The target was a 3-octaprenyl-4-hydroxybenzoate carboxy-lyase-like C-terminal domain-containing protein from a Betaproteobacteria bacterium, or possibly one domain of it. Its site was a largely helical surface with an adjoining strand and loop, where phenylalanines lay among small and charged residues.

Target sequence: MFHTVLSGVEVWNAVGFTAEAAIFSAVRGKIPELCAVFLPPGGCGFYEAVVQVKNTRPGIAQDVIRETFNAFRSLQRVVVVDTDVNIFDAVDVDWAITTRFNADTGLLVLPNEEGHILNPVVKTNPDGKGGTVTKIGLDALVPYHEEREKFERVEFKRVDLARYDIRGKPGR

Starting minibinder, 63 residues: SMREYTQEERNKVYERLFEIVLEGKMDIVEASLDEDGIMHLKLKNVKTGEISTMSVAVEELLQ

All effects described here were computed from the interfaces of predicted structures, and neither structures nor outcomes were measured. At the start, the binder's first helix supplied most of the contacts, while its strands and second helix reached target F17 and T18.

The first mutant combined Q7H and A31L, which boosted predicted affinity for the target. In the binder's first helix, H7 lay against target F38 and F88, as the glutamine had. On the first strand, L31 kept alanine's contact with target T18, and the pose shifted. A ring beside two phenylalanines and a larger aliphatic group could each improve packing, but their effects were not separated. This mutant became the parent.

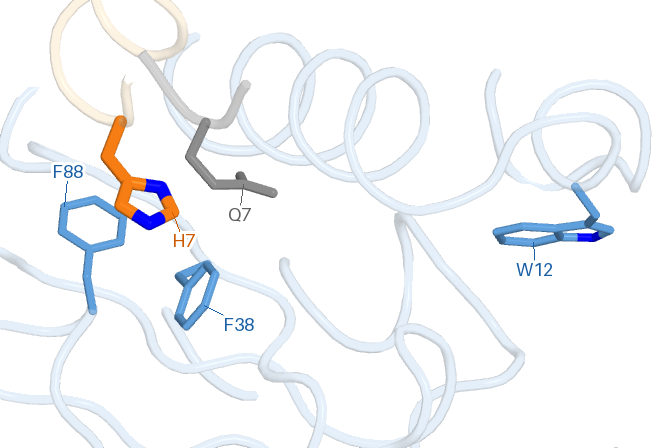
Q7H near target W12, F38 and F88, with the old side chain gray, the new one orange and target residues blue. Here and below, any dashes link polar atoms that lie close in one sampled model; the text goes by what most predictions agree on, which may be fewer bonds.

According to the prediction, Y14R with D27W made the binder far worse at holding the target. In the parent's first helix, Y14 sat among target F17, E20, A21 and F24, hydrogen-bonding to E20 and the F17 backbone. Binder D27, on the first strand, had no lasting contact. The mutant could not be placed reliably, and losing the tyrosine seemed the likelier cause.

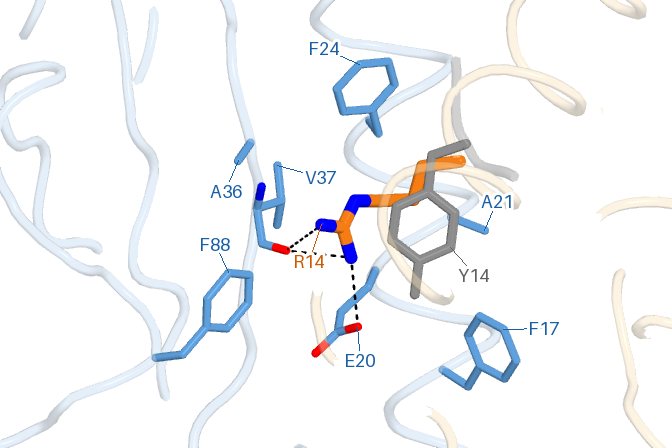
Y14R with target F17, E20, A21 and F24.

The modeled complex suggested that R10N with E30D greatly loosened binding relative to the parent. Binder R10, in the first helix, had rested against target F17, whereas E30 on the first strand had no regular partner. No dependable pose emerged. Asparagine may be too short to cover the ring as arginine did, though it was not tested alone.

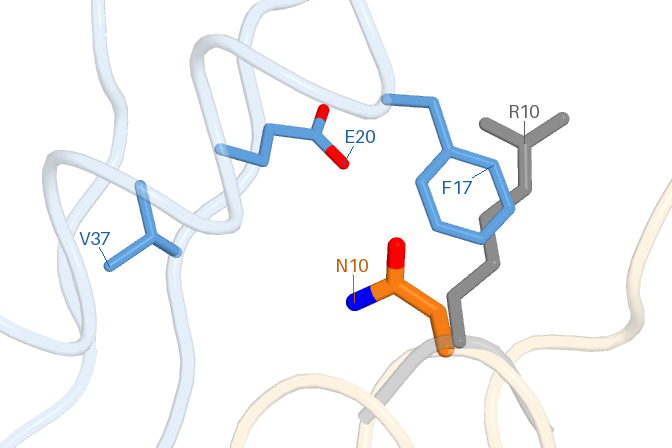
R10N laid onto the parent's pose, beside target F17, E20 and V37.

For this binder, F18H with I28V was predicted to hinder binding. F18, in the first helix, had spanned target F24, S25, R28 and G29; the smaller, more polar histidine kept only F24 and R28. Binder position 28, on the first strand, grazed target S25 either way, so the lost coverage at 18 was the more plausible explanation.

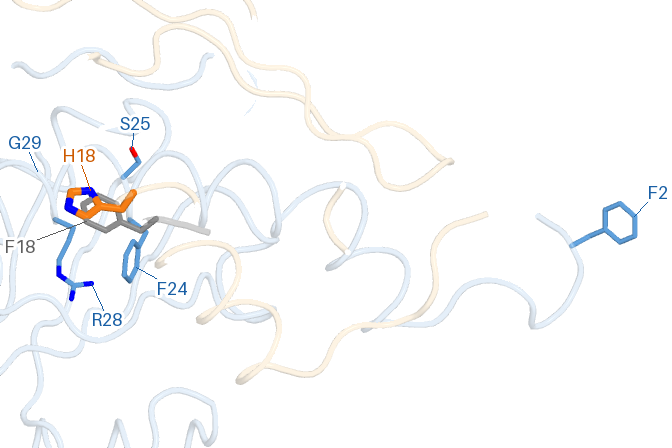
F18H with target F24, S25, R28 and G29.

Y14W sharply weakened predicted binding to the target. The tyrosine's packing and hydrogen bonds gave way to a complex with no trustworthy arrangement. Aromatic character was evidently insufficient: the bulkier indole probably could not fit between target F17 and F24, and it lacked the hydroxyl.

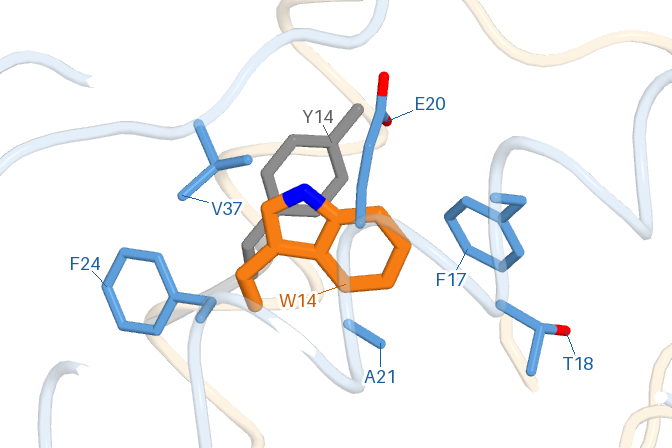
Y14W among target F17, E20, A21 and F24.

The H7Q and K44R substitutions compromised predicted affinity. The restored binder Q7 still met target F38 and F88, and position 44, on the second strand, stayed out of the interface. Binder R10 regained a salt bridge to target E20, present in the starting design, without offsetting the loss. The result hinted that histidine suited the aromatic patch better, although K44R could have contributed.

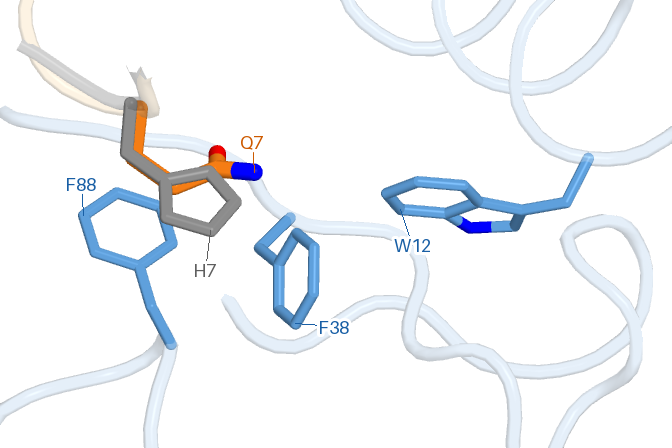
H7Q beside target W12, F38 and F88.

According to the prediction, Y14F with E30D left the binder worse at holding the target. F14 preserved the ring's contacts with target F17, E20, A21 and F24, but the hydrogen bonds to E20 and the F17 backbone disappeared. Binder position 30 remained uninvolved, pointing toward the missing hydroxyl.

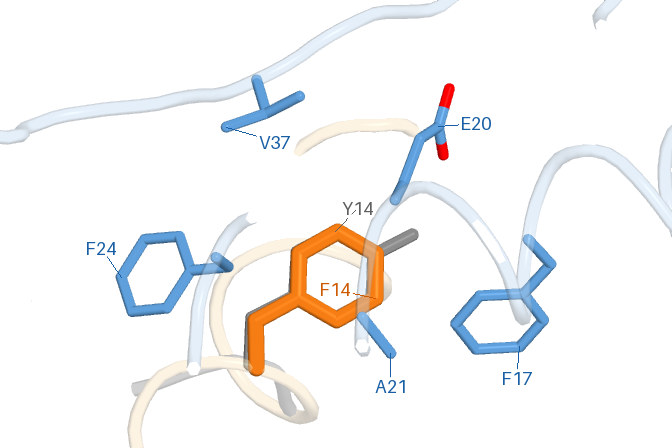
Y14F with target F17, E20, A21 and F24.

The model suggested that F18L with V21I loosened binding compared with the parent. Binder L18 reached target F24, S25 and R28 but no longer G29. Farther along the same helix, position 21 only brushed target S25 before and after. The bridge from binder R10 to target E20 reappeared. Leucine, like histidine, seemed to cover too little of this patch.

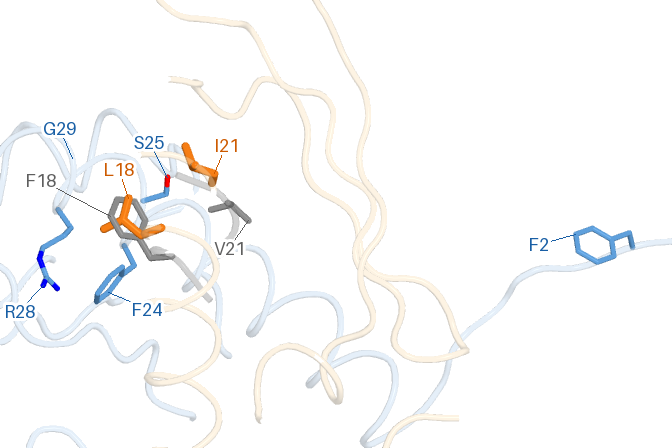
F18L and V21I near target F24, S25, R28 and G29.

D27N was roughly binding-neutral in the prediction. Neither aspartate nor asparagine at this first-strand position made a persistent target contact, so removing the charge presumably mattered little. The parent was retained.

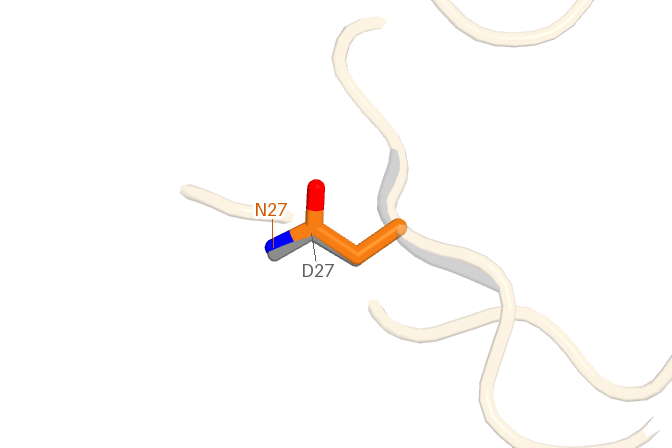
D27N, with the old binder laid onto the new pose and no target residue near enough to draw.

Together, E15L and L33F greatly weakened computed binding. Binder E15, in the first helix, had touched target F24 and formed a salt bridge with R28, while binder L33, on the first strand, lay against target F17. The mutant's placement was uncertain. Loss of the charge pair, crowding by the new ring, or both could have been responsible.

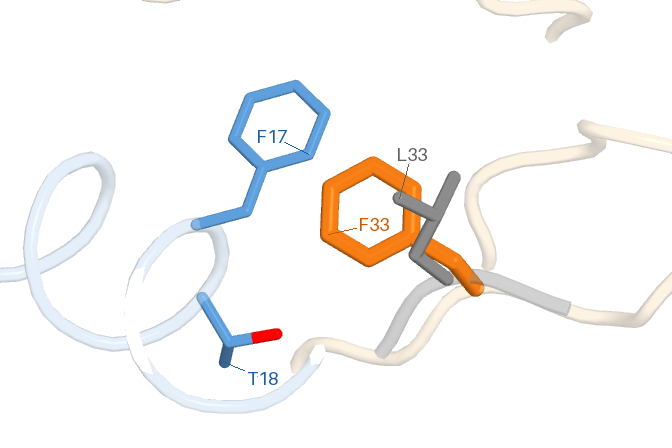
L33F beside target F17 and T18.

The Y14F substitution alone compromised predicted affinity. Again the ring kept its neighbors and lost its hydrogen bonds, and binder Y5 also came away from target F17. This isolated the value of the tyrosine hydroxyl, a natural donor to the carboxylate of target E20.

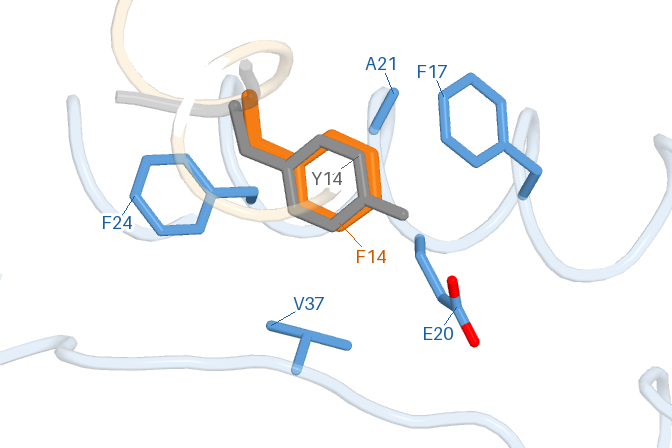
Y14F among target F17, E20, A21, F24 and V37.

According to the prediction, Y14G with L31A made the binder worse at holding the target. G14 only skimmed target A21, F24 and S25, and A31 scarcely reached target T18. The pose shifted, bringing binder N11 against target A36 and binder L17 against target A21, and restoring the bridge from binder R10 to target E20. Such resettling might explain why this mutant suffered less than those with arginine or tryptophan at 14.

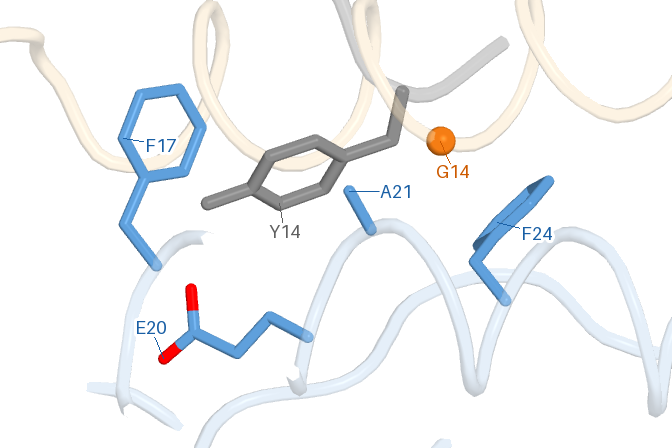
Y14G with target F17, E20, A21 and F24.

The modeled complex suggested that N11Q greatly tightened binding over the parent. In the binder's first helix, N11 had made only glancing contact with target F24, C35 and A36. Q11 hydrogen-bonded to the backbone of C35, in a target strand. The extra methylene probably gave the amide the reach it needed. This mutant became the parent.

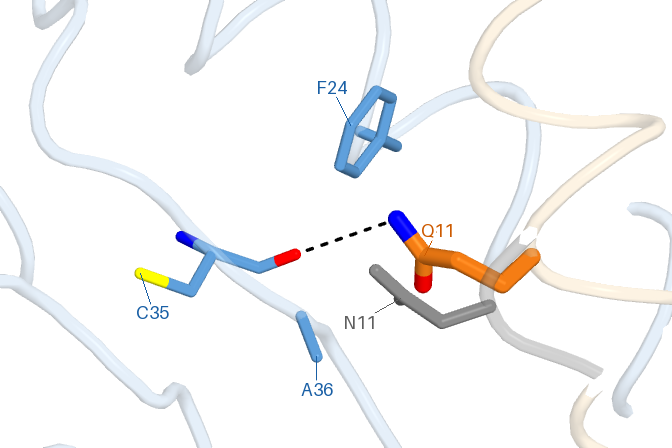
N11Q beside target F24, C35 and A36.

For this binder, Y5V with I28T was predicted to hinder binding severely. Position 5, in the N-terminal loop, lost target F17, and position 28 lost its faint contacts with target F2 and S25. As the pose shifted, binder V13 left target F17 and binder L31 left target A22. Binder Q11 traded its bond to target C35 for one to the V37 backbone, and met A36 and F88. The smaller side chains apparently no longer supported the parent's seating.

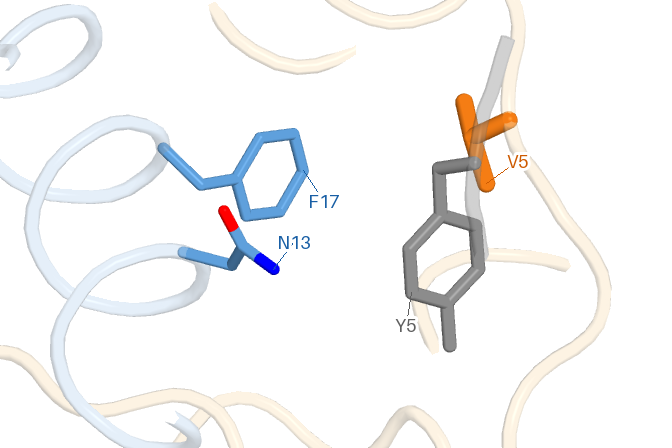
Y5V near target N13 and F17.

The R10F substitution badly compromised predicted affinity. In this parent, R10 lay against target F17, hydrogen-bonded to N13 and formed a salt bridge with E20. Phenylalanine could supply neither polar interaction, and no reliable pose was found. Taken with the R10N mutant, this suggested a need for a long, flexible, positively charged side chain.

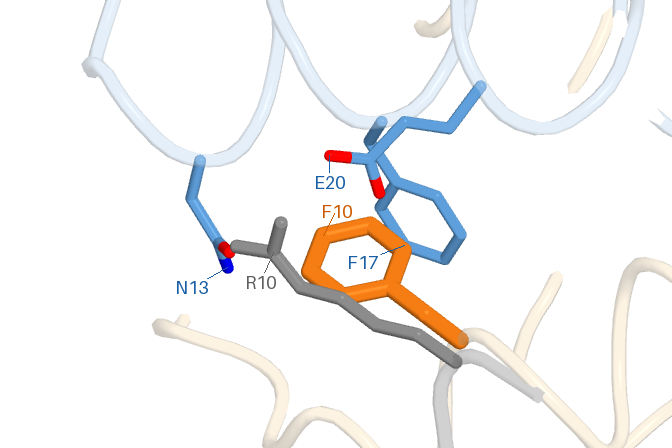
R10F laid onto the parent's pose, with target N13, F17 and E20.

According to the prediction, L22E with M39F made the binder better at holding the target. On the second strand, M39 had hardly reached target A21, whereas F39 settled against it in a shifted pose. Binder position 22, in the first helix, had no consistent contact in either form. The small alanine plausibly left room for a ring, though M39F was not tested alone. Both substitutions were kept.

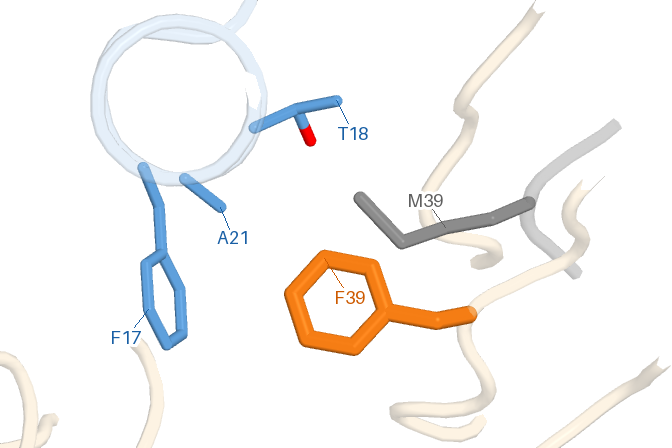
M39F with target F17, T18 and A21.

This last mutant was the best overall, carrying Q7H, N11Q, L22E, A31L and M39F. It was predicted to bind far better than the starting design, with a confidently modeled interface.

Final sequence: SMREYTHEERQKVYERLFEIVEEGKMDIVELSLDEDGIFHLKLKNVKTGEISTMSVAVEELLQ

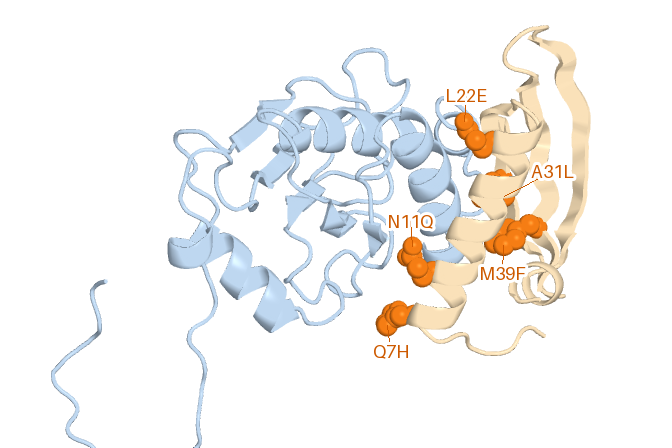
The whole final complex, with the target pale blue, the binder pale orange and side chains that differ from the start as orange spheres.

The predictions favored a binder that surrounded target F17 with Y5, R10, V13, Y14, L33 and V58. Along the first helix, the clearest preferences were arginine at 10, glutamine at 11 to reach the target C35 backbone, and tyrosine at 14 to combine ring packing with a hydrogen bond to target E20. Paired substitutions gave more tentative support to binder H7 against target F38 and F88, binder E15 opposite target R28, binder F18 across target F24, S25, R28 and G29, and large hydrophobic residues at binder 31 and 39 near target A21. The predictions argued against enlarging Y14 or removing its hydroxyl and against phenylalanine at 10, and less certainly against shrinking Y5 or F18 or enlarging L33.